The target is the RNA-binding S4 domain-containing protein from Roseobacteraceae.

Target sequence: MTDSSGIPSMRIDKWLWHARFFKTRGRASEIAGSGGLRVNGARISKPAHLVRVGDVLTFQQERQTRIVEITRMTERRGPAPEAQSAYIDCSPEPVHDPGAPQSLPGRPDKKQRRQARQSGLGRLE

Starting nanobody: QVQLVESGGGLVQAGDSLTLSCAASGRTSSIHRMGWFRQHPGKEREFVASILSSDGITYYADSVKGRFTISRDDVKNMVYLQMNSLKPEDTAVYYCAAIALREGYSVRKGTLYWGQGTQVTVSS

Predicted complex (target, then binder):
């Protein structure tokens, strides 16, 4: 599918499923319709919302914040290497034990704090 | 590490033009894409325009096509947003953004960087 400018496009729920962020298209549609998915910083509400090469997606996957740039439209849900070729992964590093208290033997890594602030429009929790 | 600094914001009248600039510094050779986002009062950040480092292909939000032009100067590591025919609806904080590719990974990984923002106010 192409948009009005001739740039290839497809439904975001289908792309998320093809790229293997969710095991089923139904789950991908649910997430895309939930209000928790952003395209280029703007929250979207329709699973049929069209995405294009160059769009940056922000969404939650299994309690991890994902930030990805779409680099290719997909024709099918293929094996993991094919799926991974369709995007650049800009996701922040997962926090080790995300429920851990701030009681220390060690300080948090400065790199992790900086990346969390740079992950998009929202703060990571 | 990439740092981004915006400049050129200000107060203008409807119909005026304004050019925003974004200076990139640090590991600028790793930059894959630079662009502009804006945040209207009380609203979420939205995409305005972007430009690929490799071949200069540009992308625009529908709301700015025909009025805004993104360009770059690779020697100076600058990206510009020329904004013509400004409307009060263009009033926002404008943020420069970049995606830089990370070295040493077999899968494609990047880091998203943001500037601090520059205010553009268009009065009627």
């Amino acid at each position: 599918m192409t948009d009005s400018s001739g740039i290839p496009s497809m439904r975001i729920d289908k792309w998320l499923w093809h790229a293997r962020f969710f095991k089923t298209r139904g789950r991908a549609s649910e997430i895309a319709g939930s209000g928790g998915l952003r395209v280029n910083g703007a929250r979207i509400s329709k699973p049929a919302h069209l995405v294009r090469v160059g769009d940056v997606l922000t969404f939650q996957q299994e309690r991890q914040t994902r930030i990805v740039e779409i680099t290719r439209m997909t024709e099918r849900r293929g094996p993991a290497p094919e799926a991974q070729s369709a995007y650049i992964d800009c996701s922040p590093e997962p926090v080790h034990d995300p429920g851990a208290p701030q009681s220390l033997p060690g300080r948090p890594d400065k790199k992790q704090r900086r990346q969390a602030r740079q992950s998009g429009l929202g703060r990571l929790e | 590490q990439v740092q981004l600094v915006e400049s050129g914001g200000g107060l203008v009248q409807a119909g005026d033009s304004l050019t925003l600039s974004c200076a990139a510094s640090g590991r600028t050779s790793s930059i894959h894409r630079m662009g502009w986002f804006r945040q209207h009062p009380g609203k979420e950040r939205e995409f305005v325009a972007s430009i690929l480092s490799s071949d200069g292909i540009t992308y625009y939000a529908d709301s700015v096509k025909g009025r805004f032009t993104i360009s770059r100067d690779d020697v100076k590591n600058m990206v510009y947003l020329q904004m013509n025919s400004l409307k009060p609806e263009d009033t926002a904080v404008y943020y420069c953004a970049a995606i830089a590719l990370r070295e040493g990974y077999s899968v494609r990984k990047g880091t998203l960087y943001w500037g601090q923002g520059t205010q553009v106010t268009v009065s009627s």

Every structure and every binding outcome described here came from computation; none was measured at the bench.

Trial 1 made a single swap, G to A at position 110, late in the binder's CDR3 loop. By the score it was level with the reference, which at this point was the starting nanobody, so G110 stayed. In the reference, the backbone of G110 hydrogen-bonded to the backbone of the target's D89, and A110 kept that bond. Alanine adds only a methyl group, probably too little to disturb a contact made by the main chain. The modelled pose moved somewhat: the binder's Y59 came to rest on the target's G54, while the binder's R108 let go of I88.

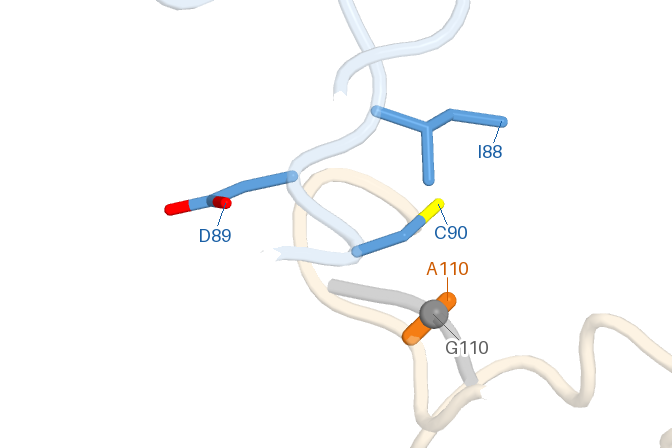
G to A at position 110, shown in orange over the old residue in gray, with the target's I88, D89 and C90 in blue. Dashes in these pictures mark polar contacts in a single prediction; the discussion ignores those that don't recur across predictions.

Trial 2 returned to the same position with a different swap, G to M at 110. It was far inferior to the reference by the score and was dropped. The backbone bond to D89 could no longer be relied on, because the model gave no trustworthy placement of the variant against the target. Methionine is a long side chain where glycine has none, and the likely reason is that there was no room for it beside the target strand.

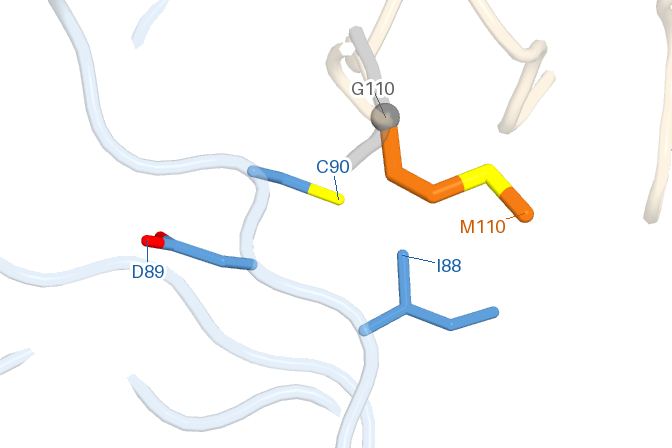
G to M at position 110, with the variant laid onto the earlier design's pose, near the target's I88, D89 and C90.

Trial 3 put an aromatic ring at that position: G to F at 110. This too was far inferior by the score, and the reference stood. Again the prediction offered no dependable pose, so the D89 pairing could not be counted on. Phenylalanine is hydrophobic like methionine but flatter and stiffer; since both failed, bulk looks like a better explanation than the exact shape of the side chain.

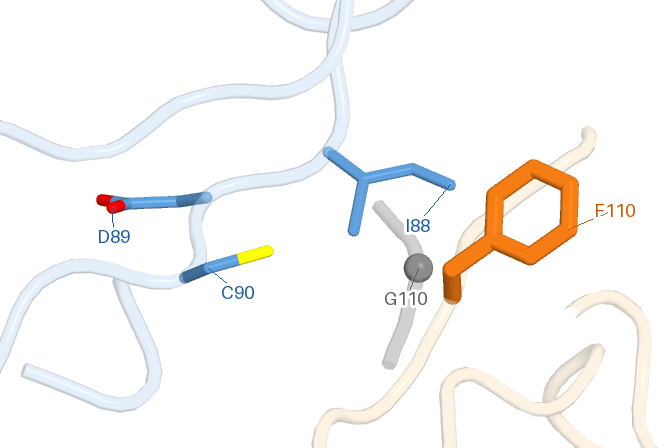
G to F at position 110, with the target's I88, D89 and C90.

Trial 4 moved one residue back along CDR3, with K to R at position 109. The score put it about equal to the reference, so K109 was retained. K109 had only grazed the target's I88 and D89, whereas R109 formed a salt bridge with D89. A positive side chain suits an acidic partner, yet the new bridge brought no predicted gain. The pose also shifted, and the contacts do not show what, if anything, offset the bridge.

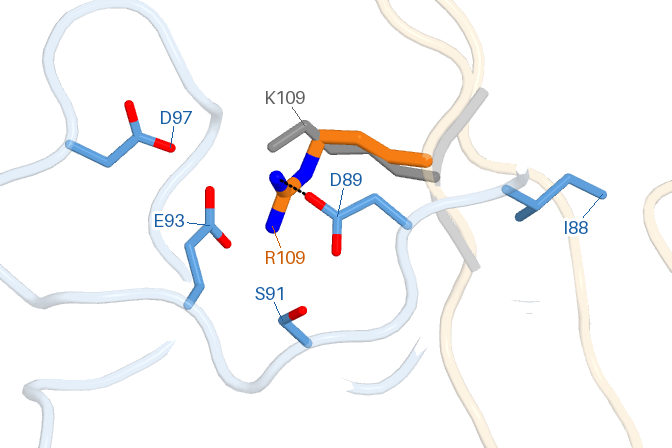
K to R at position 109, with the target's I88, D89, S91, E93 and D97.

Trial 5 made two swaps together in CDR3: L to I at position 101 and V to Y at position 107. Together they were neither superior nor inferior to the reference by the score, and neither was carried forward. L101 had lain against the target's I88, and I101 did the same, as might be expected of two greasy side chains of equal size. V107 had lightly touched Q84; Y107 held no lasting contact with the target. In the shifted pose, the binder's H32 gained contact with E69 and its Y59 with G54. Because the swaps were made as a pair, their separate effects are unknown.

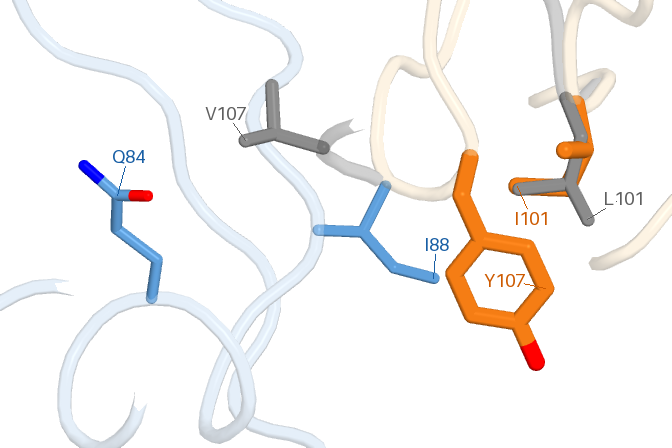
L to I at position 101 and V to Y at position 107, with the target's Q84 and I88.

Trial 6 was another pair: L to Y at position 52, in CDR2, and R to T at position 108, in CDR3. The pair was superior to the reference by the score, so both swaps were kept and the double variant became the new reference. L52 had made no steady contact with the target, but Y52 hydrogen-bonded to E69, a reasonable partner for a polar hydroxyl. R108 had bonded to T71 and lain against both T71 and I88. The shorter T108 gave up T71 but kept I88, along with the backbone-to-backbone bond to D89. The new bond from Y52 may have helped, but this trial cannot divide the credit between the two swaps.

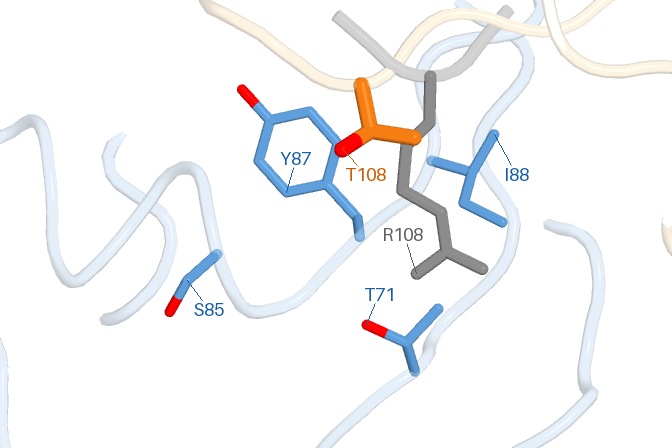
R to T at position 108, with the target's T71, S85, Y87 and I88.

Trial 7 tested a charged residue in CDR3, G to E at position 110, now in the background of Y52 and T108. The result was far inferior by the score, and the reference was unchanged. As with methionine and phenylalanine, the model could not settle on a believable pose, and the backbone bond to D89 was lost from view. Glutamate would bring a negative charge close to the acidic D89, which could hardly help. Its size alone, however, might account for the failure, given what the two uncharged side chains did.

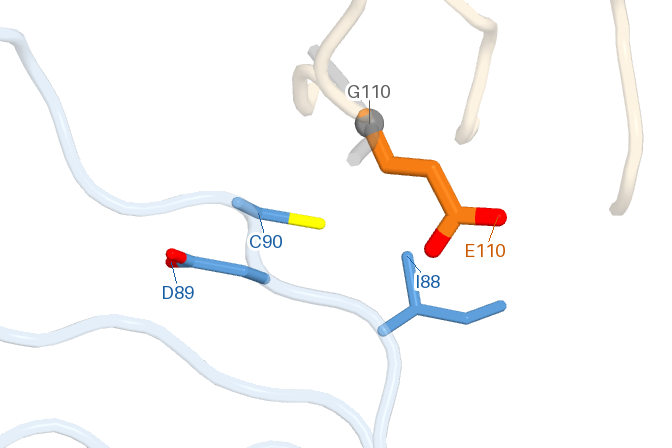
G to E at position 110, with the variant laid onto the earlier design's pose, near the target's I88, D89 and C90.

Trial 8 changed the end of CDR3 with L to I at position 112. By the score it was superior, and I112 joined Y52 and T108 in the reference. L112 had rested against the target's P105; in a shifted pose, I112 rested against C90 instead. Both side chains are hydrophobic and the same size, so the difference probably lies in how the branched isoleucine fits. The contacts show a change of neighbor, not why the new one should be better.

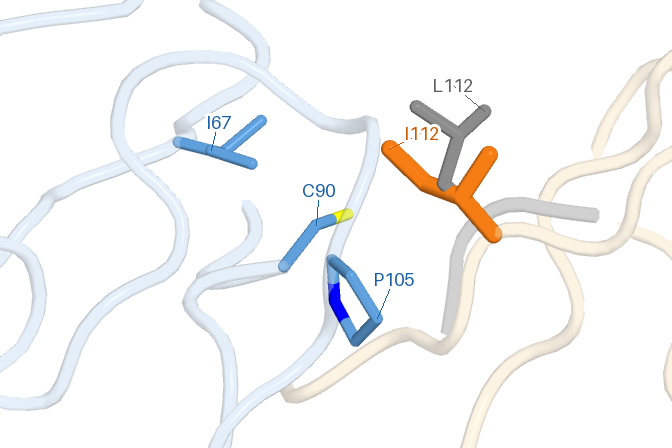
L to I at position 112, with the target's I67, C90 and P105.

Trial 9 made one swap in CDR3, S to G at position 106. It matched the reference by the score, near enough, and S106 stayed. S106 had no lasting contact with the target, and G106 merely brushed Q84. Around it, the shifted pose gained several contacts: the binder's V107 met Y87 and D89, and its K109 formed a salt bridge with D89. A longer list of contacts did not bring a better prediction. One possible reason is that glycine makes a loop more flexible, which can cancel small gains.

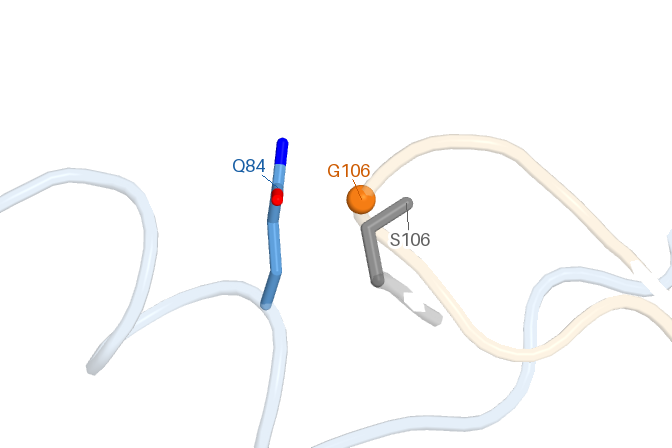
S to G at position 106, with the target's Q84.

Trial 10 trimmed a hydrophobic side chain in CDR3: L to A at position 101. The variant was far inferior to the reference by the score, and L101 was retained. L101 had lain against the target's I88; with A101 the model found no pose to trust. Alanine is still nonpolar but much smaller, so the likely loss is the hydrophobic bulk that covered I88. The isoleucine of trial 5, which kept that bulk, had held its ground, though alongside a second swap.

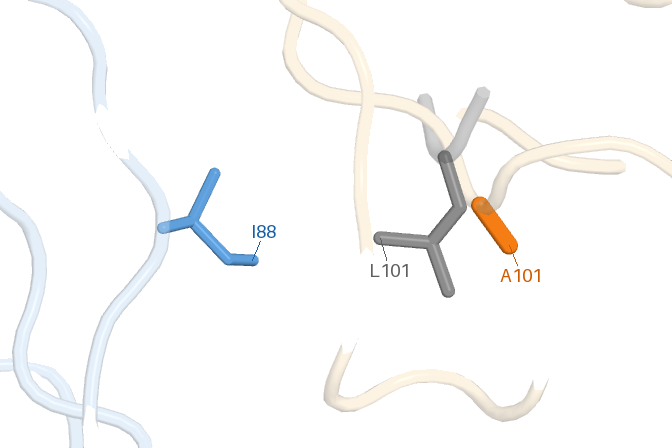
L to A at position 101, with the target's I88.

Trial 11 came back to position 110 with G to N. By the score, this was far inferior, and G110 remained in the reference. Once more the predicted pose could not be trusted, and with it went the backbone pairing to D89. Asparagine is polar, uncharged and smaller than the methionine, phenylalanine or glutamate tried before it. Neither charge nor greasiness is therefore needed to explain the failures; what the four share is a side chain larger than alanine's.

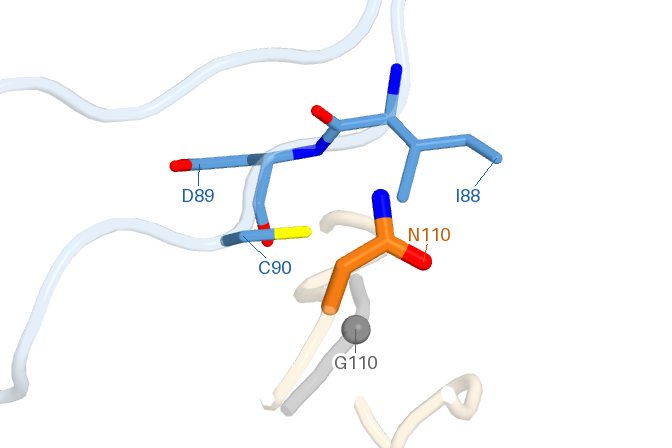
G to N at position 110, with the variant laid onto the earlier design's pose, near the target's I88, D89 and C90.

Trial 12 turned to CDR2, with Y to M at position 59. It proved superior to the reference by the score, and M59 was carried forward with Y52, T108 and I112. In the reference, Y59 had done little more than graze the target's V53, while M59 lay against G54. Methionine is flexible and hydrophobic, and may have settled onto the surface more easily than the rigid tyrosine ring. The shift was not all favorable: the binder's K65 now sat near the target's R52, two positive charges close together.

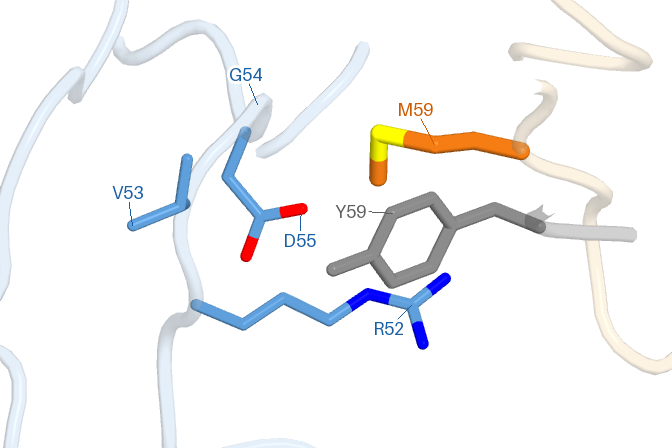
Y to M at position 59, with the target's R52, V53, G54 and D55.

Trial 13 combined Y to N at position 52, in CDR2, with I to F at position 112, in CDR3. The pair came out about even with the reference by the score, so Y52 and I112 both stayed. Y52 had hydrogen-bonded to E69, and the shorter N52 reached nothing steadily. I112 had rested on C90, while the larger F112 covered both V56 and C90. The binder's H32 gained contact with E69 and its M59 with D55, but the side chain of R33 lost its hydrogen bond to the backbone of G54. Gains and losses may have balanced, and the trial does not say what either swap would do alone.

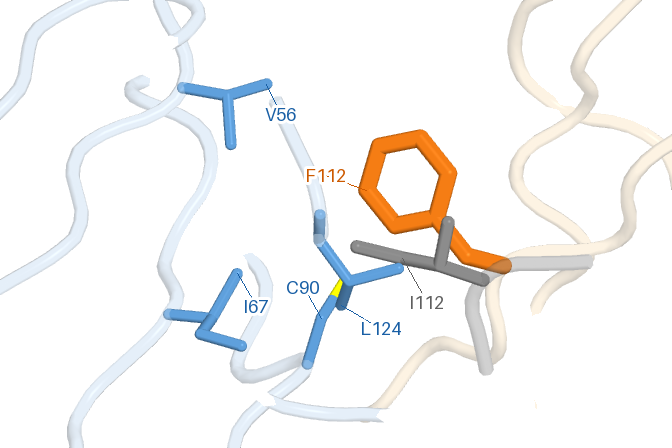
I to F at position 112, with the target's V56, I67, C90 and L124.

Trial 14 paired H to N at position 32, in CDR1, with V to S at position 107, in CDR3. Together they were inferior by the score, and the reference kept H32 and V107. H32 had hydrogen-bonded to E69 and lain against I88; N32 only skimmed both. V107 had rested against Q84, and S107 held no steady contact. The binder's F37 picked up L121, evidently not enough to compensate. Both new side chains are smaller and lost contact, so either swap, or both, could be behind the decline.

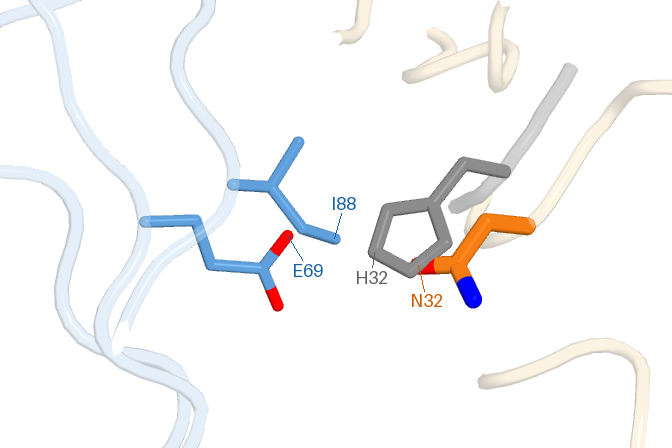
H to N at position 32, with the target's E69 and I88.

Trial 15 repeated G to A at position 110, this time in the improved background. The score again called it a tie, and G110 stayed in place. The backbone bond to D89 was present before and after, and no other contact changed. The agreement with trial 1 suggests that one methyl group is tolerated here but adds nothing.

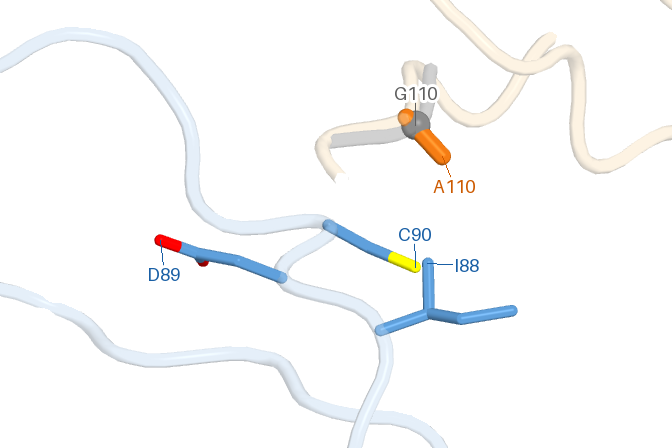
G to A at position 110, with the target's I88, D89 and C90.

Trial 16 likewise repeated S to G at position 106 against the newer reference. It was indistinguishable from that reference by the score, so S106 was kept. S106 had no steady contact, and G106 only brushed Q84. The binder's V107 again gained Y87 and D89, and again the prediction did not improve. Position 106 seems to lie at the margin of the interface, where neither residue matters much.

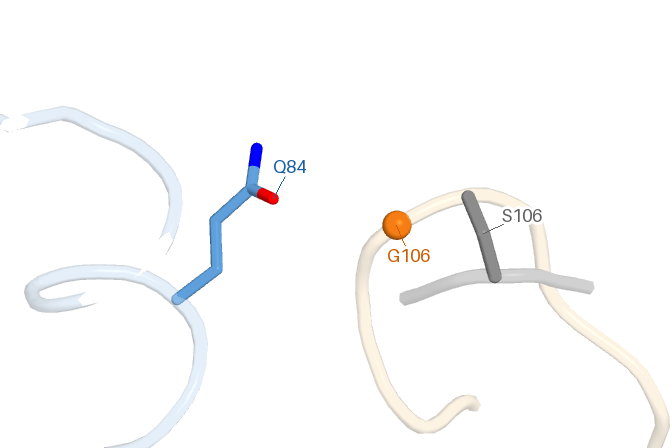
S to G at position 106, with the target's Q84.

Trial 17 enlarged a hydrophobic side chain in CDR3: I to F at position 99. The variant was inferior to the reference by the score, and I99 was retained. I99 had rested on the target's C90, whereas F99 lay against V56. In the shifted pose the binder's F37 and W114 gained L121 and its E44 gained contact with R38. However, R33 no longer lay against E69, and Y52 lost its hydrogen bond to that same residue. The larger ring probably displaced neighbors that had been serving E69.

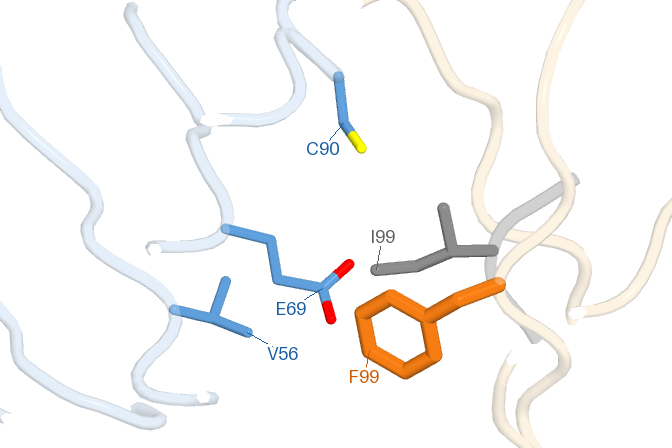
I to F at position 99, with the target's V56, E69 and C90.

The best design overall was therefore the one set in trial 12, carrying Y52, M59, T108 and I112. It was far superior to the starting nanobody by the score, and its modelled interface is a confident one.

Best design: QVQLVESGGGLVQAGDSLTLSCAASGRTSSIHRMGWFRQHPGKEREFVASIYSSDGITMYADSVKGRFTISRDDVKNMVYLQMNSLKPEDTAVYYCAAIALREGYSVTKGTIYWGQGTQVTVSS

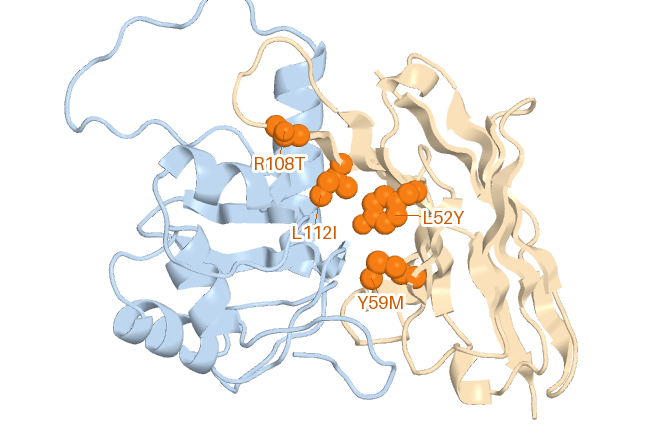
The whole complex, with the target in pale blue, the binder in pale orange, and the side chains that differ from the start as orange spheres.

What, then, do the predictions favor against this target? The clearest lesson is at position 110, where the binder's backbone pairs with D89. Glycine or alanine is accepted, while asparagine, glutamate, methionine and phenylalanine all failed badly, so anything larger than alanine is best avoided.

Around that pairing, CDR3 needs hydrophobic side chains of the right size. Position 101 should fill the space against I88: leucine does so, isoleucine appears acceptable, and alanine is too small. Position 99 favors isoleucine over phenylalanine. At position 112 isoleucine surpassed leucine; phenylalanine tied, but only alongside another swap. In CDR2, methionine at position 59 is preferred to tyrosine.

The target's E69 draws polar and positive partners, namely H32, R33 and Y52. H32 is worth keeping, although the evidence against asparagine is shared with the swap at 107. Y52 and T108 arrived together, so their separate worth is unproven, and losing Y52's bond in trial 13 carried no net penalty. The salt bridges from R102 to E93 and from E44 to R38 match opposite charges sensibly, but neither binder residue was varied.

Finally, more contacts do not guarantee a better prediction. Arginine at 109 gained a salt bridge and glycine at 106 brought new neighbors, yet neither moved the score. The predictions reward keeping the D89 pairing unobstructed and fitting hydrophobic side chains closely around it, more than adding contacts at the edge.